The target was a DUF1292 domain-containing protein from Bacillaceae: MKNHRYLLKDDFQAEDLAEDLKVQLEVNRFDNYTITPVASRNELIVQVPDAAGDLEDTVDQFMVDYHKGKMLE

The starting binder was an antibody Fv, numbered sequentially along each chain: VH: QVQLVQSGAEVKKPGASVKVSCKASGYTFTTGLMHWVRQAPGQGLEWMGRIIIRSSKAKYAPRLQDRVTMTRDTSTSTVYMELSSLRSEDTAVYYCARGVNGSELYWGQGTTVTVSS VL: DVVMTQSPLSLPVTLGQPASISCKSSQSLLYSEKYTLLNWFQQRPGQSPRRLIYWASNRASGVPDRFSGSGSGTDFTLKISRVEAEDVGVYYCMQTIELPYTFGQGTRLEIK

Predicted complex (target, then binder):
Amino acid sequence: MKNHRYLLKDDFQAEDLAEDLKVQLEVNRFDNYTITPVASRNELIVQVPDAAGDLEDTVDQFMVDYHKGKMLE
Amino acid sequence: QVQLVQSGAEVKKPGASVKVSCKASGYTFTTGLMHWVRQAPGQGLEWMGRIIIRSSKAKYAPRLQDRVTMTRDTSTSTVYMELSSLRSEDTAVYYCARGVNGSELYWGQGTTVTVSS
Amino acid sequence: DVVMTQSPLSLPVTLGQPASISCKSSQSLLYSEKYTLLNWFQQRPGQSPRRLIYWASNRASGVPDRFSGSGSGTDFTLKISRVEAEDVGVYYCMQTIELPYTFGQGTRLEIK
């Protein structure tokens, strides 16, 4: 499992974006992921399987409008 | 299959207001952002602002901040842009657009607003 | 505000020949050492704008591979390897690193 940690732009709320991303991934029929909002740091953490390229790309494309930094952990 | 369909052309007098609608279909409306961009005749593109659909919170270009309002109606999947205190220089085509970063971006067909005395 | 400067503003091109459009930003568009928040749009006569390139060099879905973007930091280029008649229109670069988002002035591409 890999952790994609996104630092959100100031005008977005982590819990709201977690819900939006969950909808996007369900519509695209992805599974085997975890989305964790971290309100105190205004971050979104997405855990994905190590070999989940399409899922990772979909998350990255969704998040590009909302984050000001990304770290893979 | 994503579509953004805007309201029809408007002719207004200086000092009036205009409210342009943008009806979305083909995706989950409550997610994401909607942007508004305008283009005066023979001119380039100007970003006006954007609204977060889920929260209805908006941010506007500073030049327009005290005259522009963006709202949405989730029951009709429609976003609105209202520009008040119209001037002749507000004559433009107004576009709604979904997504401005990443791979997916869709534009409405544009709404012509003409401000003339 | 981030100022986006395009050159040339008018670009007559012979059909089948390459075209190149420059865009310069007043500050770096590099975000978190990885993403360059620069877009290229095409607007054909009488149509809504269409995105060609995002993140400086990524082609949007359905965009022919004759379009390519390059550059980083403050200097960017859109290239068309072989201009076709359907490429006539105005091309805009746009930054999304900070609000308000801003466009270049546009480059009008015409077939001569």

All structures and outcomes described here were predicted by computation rather than measured.

The first candidate carried light Y101M in CDR-L3, where the tyrosine only grazed target Lys9. Engineered into the starting design, which served as the template, the replacement was predicted to preserve binding. Methionine found no steady partner, suggesting that this position contributed little, and the template was kept.

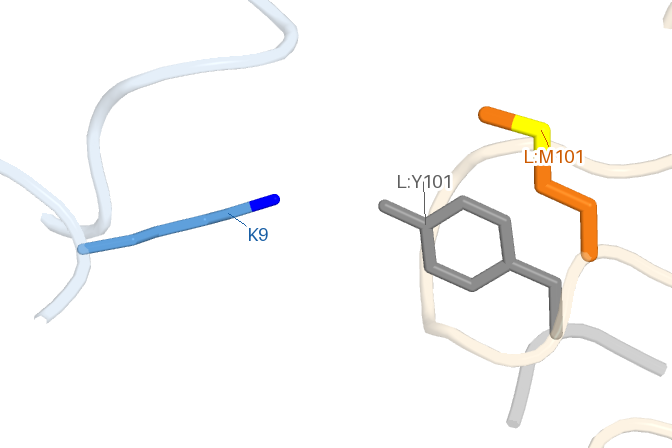
Light Y101M is shown near target Lys9, with the old side chain gray, the new one orange and target residues blue. Here and below, any dashes link polar atoms that lie close in one sampled model; a bond that most other predictions lack is treated as absent in the text.

The next candidate combined heavy R54L and G102L. In CDR-H2, Arg54 lay against target Asp16 and formed a salt bridge with Asp20, while Gly102 in CDR-H3 brushed target Gln61 and Val64. Compared with the template, its predicted binding was judged worse. No reliable bound arrangement emerged. Removing a positive charge from beside an acidic helix was a plausible cause, although the two replacements were not separated.

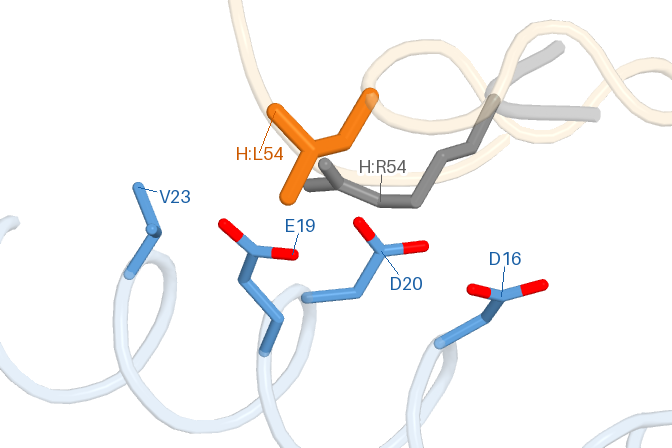
Heavy R54L is shown with target Asp16, Glu19, Asp20 and Val23.

Light K34H and Y35F altered neighbors in CDR-L1. Lys34 sat near the like charge of target Lys70, and Tyr35 rested on target His67. When both were replaced, predicted binding went down. The complex could not be modelled with confidence, so it was unclear whether losing the charge, adding the imidazole or removing the hydroxyl was responsible.

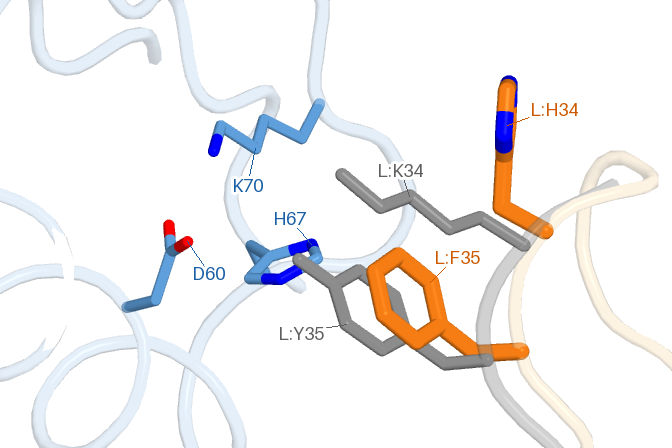
Light K34H and Y35F are overlaid on the earlier pose beside target Asp60, His67 and Lys70.

Heavy L33M changed a CDR-H1 leucine that nestled against target Phe12 and Tyr66. With this replacement, modelled binding held steady. Methionine kept both aromatic partners and also reached target Asp65. A flexible hydrophobic chain could apparently do the work of leucine, but it offered no advantage and was not adopted.

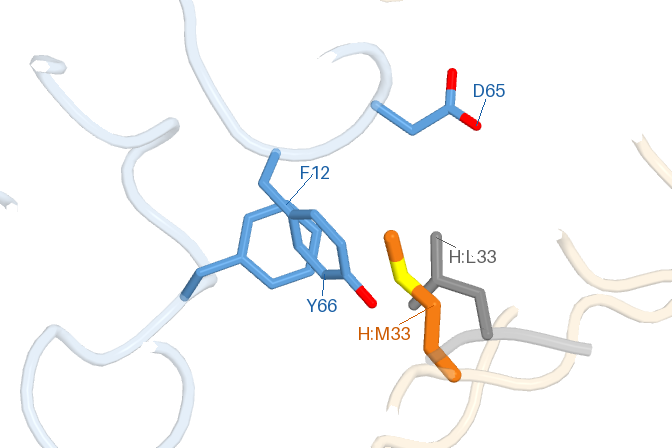
Heavy L33M is shown with target Phe12, Asp65 and Tyr66.

Heavy N101S was then paired with light Y35N. The CDR-H3 asparagine skimmed target Val64 and Asp65, and the tyrosine lay on target His67. Relative to the template, the pair was predicted to be neutral for binding. Heavy Ser101 grazed target Gln24, while light Asn35 hydrogen-bonded to target His67 and touched Lys68. Light Arg51 gained a salt bridge to target Asp65, but other contacts, including that of heavy Lys59 with target Asp11, disappeared. Gains and losses may have cancelled, and the template stood.

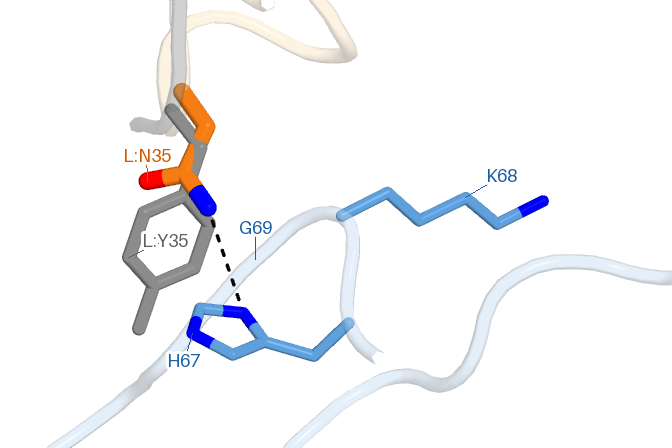
Light Y35N is shown with target His67, Lys68 and Gly69, with the old binder overlaid on the new pose.

Heavy I52Y and K59D both fell in CDR-H2, where Ile52 contacted target Phe12 and Lys59 contacted target Asp11. In the prediction, the pair seemed to hurt binding. No dependable pose was obtained. An aspartate could have repelled target Asp11, and a tyrosine could have crowded Phe12, but neither explanation was tested alone.

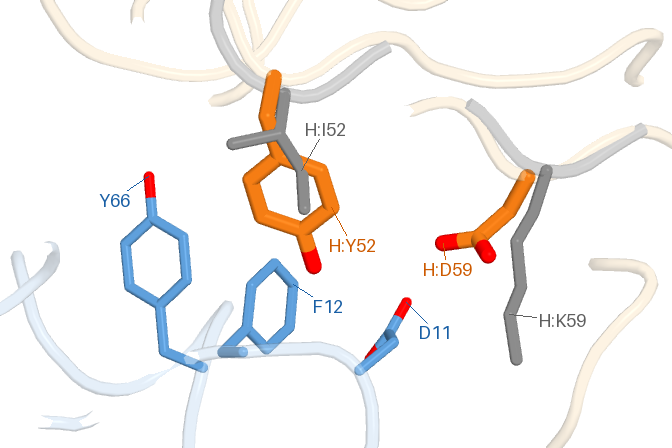
Heavy I52Y and K59D are overlaid on the earlier pose beside target Asp11, Phe12 and Tyr66.

Another candidate joined heavy R98K and G102H in CDR-H3. Arg98 had no persistent contact with the target, and Gly102 lay just within reach of target Gln61 and Val64. Introduced into the template, these replacements tightened predicted binding. Heavy His102 settled against target Gln61, Lys98 remained out of contact, and light Tyr35 shifted from target His67 to Val64. The histidine ring may have supplied surface that glycine lacked, although an indirect contribution from the lysine could not be excluded. Both were carried into the new template.

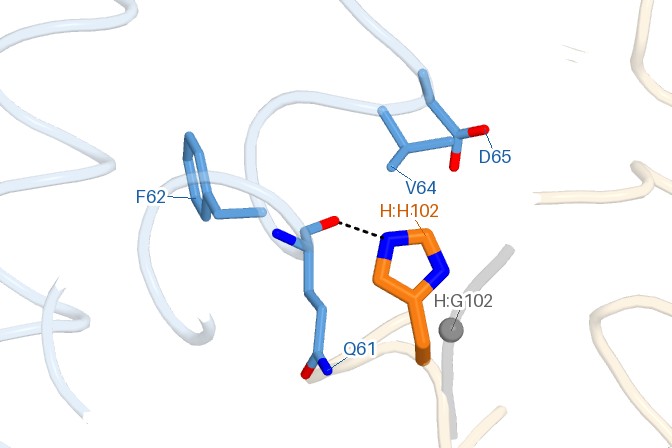
Heavy G102H is shown with target Gln61, Phe62, Val64 and Asp65, with the old binder overlaid on the new pose.

Heavy A58P replaced a CDR-H2 alanine that had no steady partner on the target. When the variant was assessed against the template, its computed binding was equivalent. Proline likewise stayed clear of the target, and the loop apparently tolerated its restricted backbone. Alanine was retained.

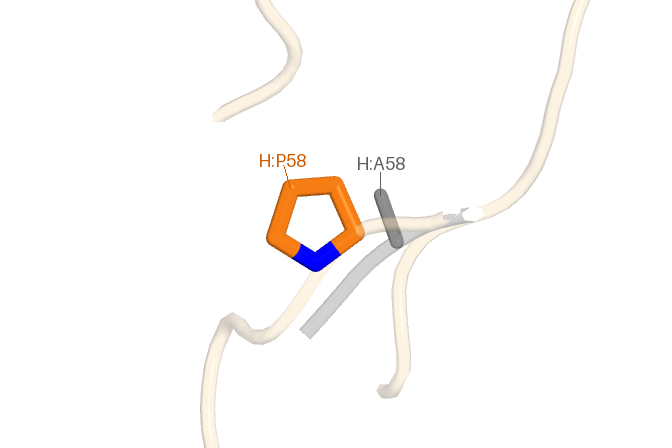
Heavy A58P is shown with no target residue near enough to draw.

Heavy L33F placed an aromatic ring in CDR-H1, where the leucine now made only glancing contact with target Phe12 and Tyr66. Making this replacement lowered predicted binding. The pose was uncertain. Since methionine had been tolerated, the broad, rigid ring may have fitted poorly in a space suited to aliphatic chains.

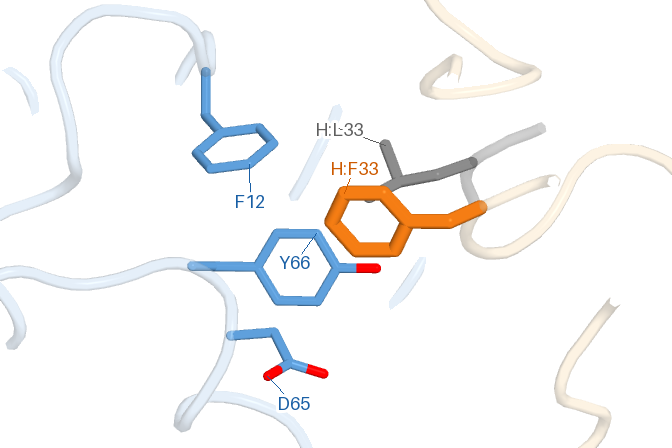
Heavy L33F is shown with target Phe12, Asp65 and Tyr66.

Light L37Y changed a CDR-L1 leucine that lightly touched target Val64. With tyrosine there, modelled binding weakened sharply. No trustworthy complex was available to explain the loss, but the larger side chain may have collided with the target helix or displaced neighboring binder loops. Sparse contact need not imply spare room.

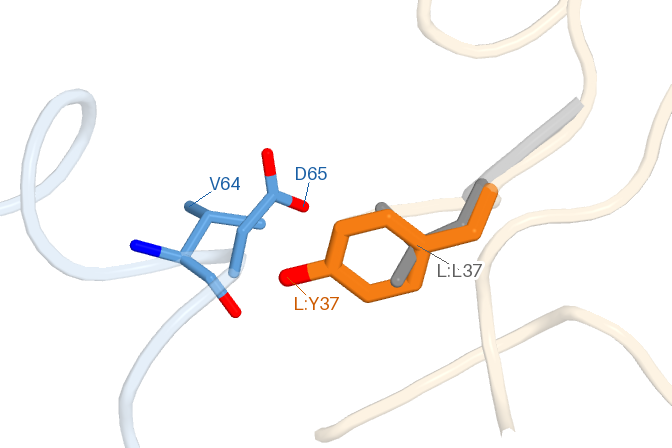
Light L37Y is overlaid on the earlier pose beside target Val64 and Asp65.

Light Y31L replaced a CDR-L1 tyrosine that leaned on target His67 and hydrogen-bonded to both its backbone and its side chain. Relative to the template, the replacement was predicted to be strongly beneficial. Leucine made neither hydrogen bond, but fitted against target Val64, His67 and Lys68. Elsewhere, heavy Leu33 regained firm contact with target Phe12, and light Tyr35 reached target Asp60. The shorter side chain probably let the binder seat better across the site, outweighing the lost bonds. This candidate became the template.

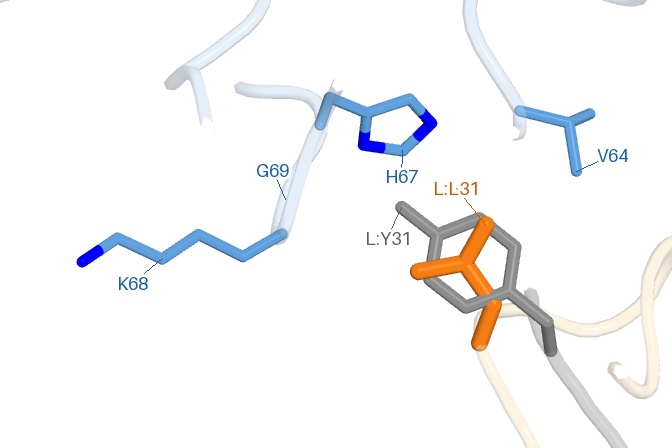
Light Y31L is shown with target Val64, His67, Lys68 and Gly69.

Light L31H then exchanged that same leucine, which touched target Val64, His67 and Lys68. By computation, the change appeared neutral for binding. Histidine stayed against target Val64 and His67 and hydrogen-bonded to the Val64 backbone. Light Lys34 gained a salt bridge to target Asp60, but heavy Leu33 and Arg50 lost their packing against the target's aromatic residues. Moderate size thus seemed more important than hydrophobicity at light position 31. Leucine was kept.

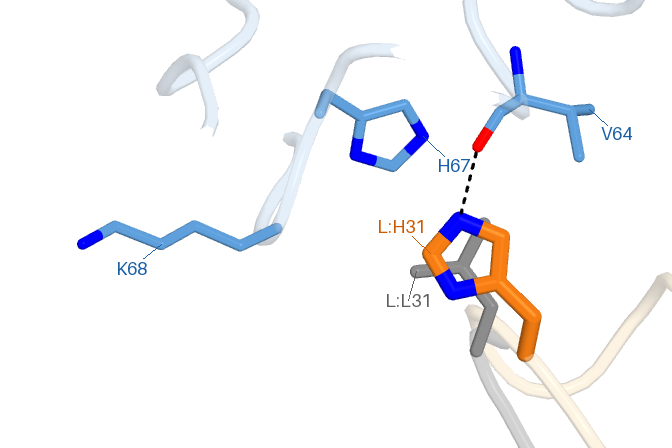
Light L31H is shown with target Val64, His67 and Lys68.

Heavy L33F was next combined with light L31T. The heavy-chain leucine contacted target Phe12 and Tyr66, and the light-chain leucine contacted target Val64, His67 and Lys68. Built into the template, the pair greatly loosened predicted binding. No convincing pose resulted. Phenylalanine had already been unfavorable alone, and the short, branched threonine may also have lacked the reach of leucine or histidine, though its share of the loss was unknown.

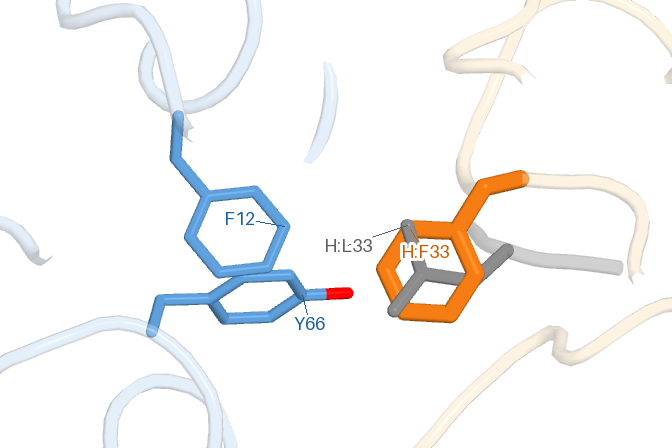
Heavy L33F is shown with target Phe12 and Tyr66.

Heavy G99K added a long, positively charged side chain in CDR-H3, where glycine had made no lasting target contact. Set against the template, the variant was predicted to bind better. Lysine formed a salt bridge with target Asp65, with no other contacts gained or lost. Its length probably let it reach a free carboxylate without disturbing the interface, and it was carried into the template.

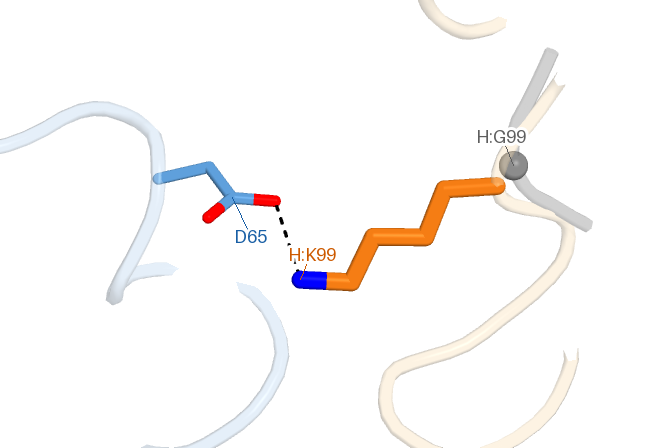
Heavy G99K is shown with target Asp65.

Heavy A58P was tried again in this background, with the alanine still lacking a target partner. When it was made, expected binding stayed put. Proline again formed no steady contact, consistent with a position outside the binding surface, and it was not adopted.

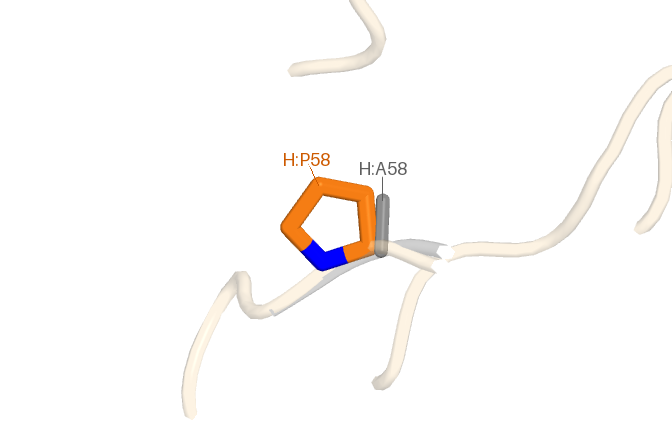
Heavy A58P is shown without target residues, none being close enough to draw.

Heavy V100H was paired with light K34N. The CDR-H3 valine grazed target Gln24, and the CDR-L1 lysine brushed target Asp57 and Asp60. With these replacements, predicted binding weakened. Histidine still only skimmed target Gln24 and asparagine had no steady contact, although heavy Thr28 gained one with target Val23. The lysine may have attracted the two aspartates even without close packing, but these small contact changes did not establish the cause.

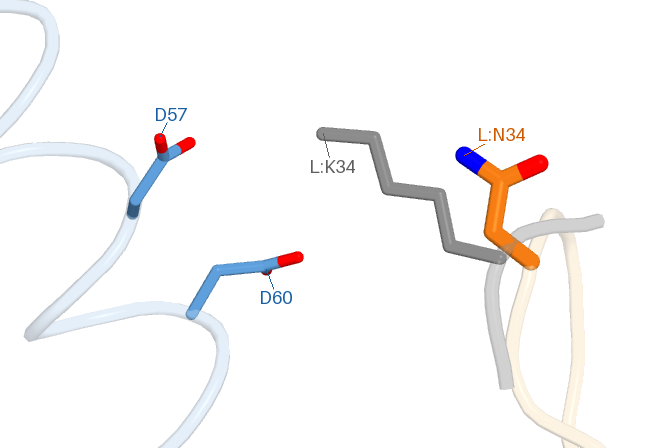
Light K34N is shown with target Asp57 and Asp60.

The best design carried heavy R98K, G99K and G102H together with light Y31L. Its interface was modelled with confidence, and its predicted binding was far better than that of the starting binder.

Its sequence was: VH: QVQLVQSGAEVKKPGASVKVSCKASGYTFTTGLMHWVRQAPGQGLEWMGRIIIRSSKAKYAPRLQDRVTMTRDTSTSTVYMELSSLRSEDTAVYYCAKKVNHSELYWGQGTTVTVSS VL: DVVMTQSPLSLPVTLGQPASISCKSSQSLLLSEKYTLLNWFQQRPGQSPRRLIYWASNRASGVPDRFSGSGSGTDFTLKISRVEAEDVGVYYCMQTIELPYTFGQGTRLEIK

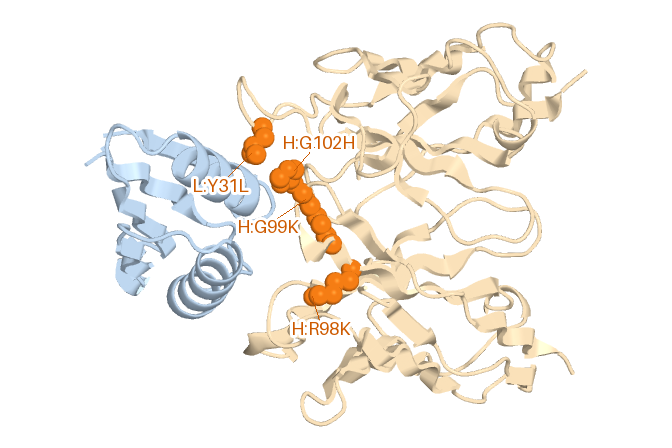
The whole final complex is shown with the target pale blue, the binder pale orange and the side chains that differ from the start as orange spheres.

The predictions favored a binder that met this target's aspartates with long, positive side chains. Heavy Arg50 and Lys59 faced target Asp11, heavy Arg54 paired with target Asp20, and heavy Lys99 paired with target Asp65. Aliphatic residues suited the aromatic patch, with heavy Leu33 against target Phe12 and Tyr66 and heavy Ile52 against Phe12. The small heavy residues Thr31 and Gly32 met the helix bearing target Asp20. Along the helix bearing target Asp60, Gln61 and Val64, the rings of light Tyr35, light Trp55 and heavy His102 supplied the packing, while a medium-sized leucine or histidine at light position 31 suited target Val64 and His67.

The predictions disfavored bulky aromatic rings at heavy position 33 and light position 37. Less directly, because the evidence came from paired replacements, they also argued against removing the positive charges at heavy positions 54 and 59 and light position 34.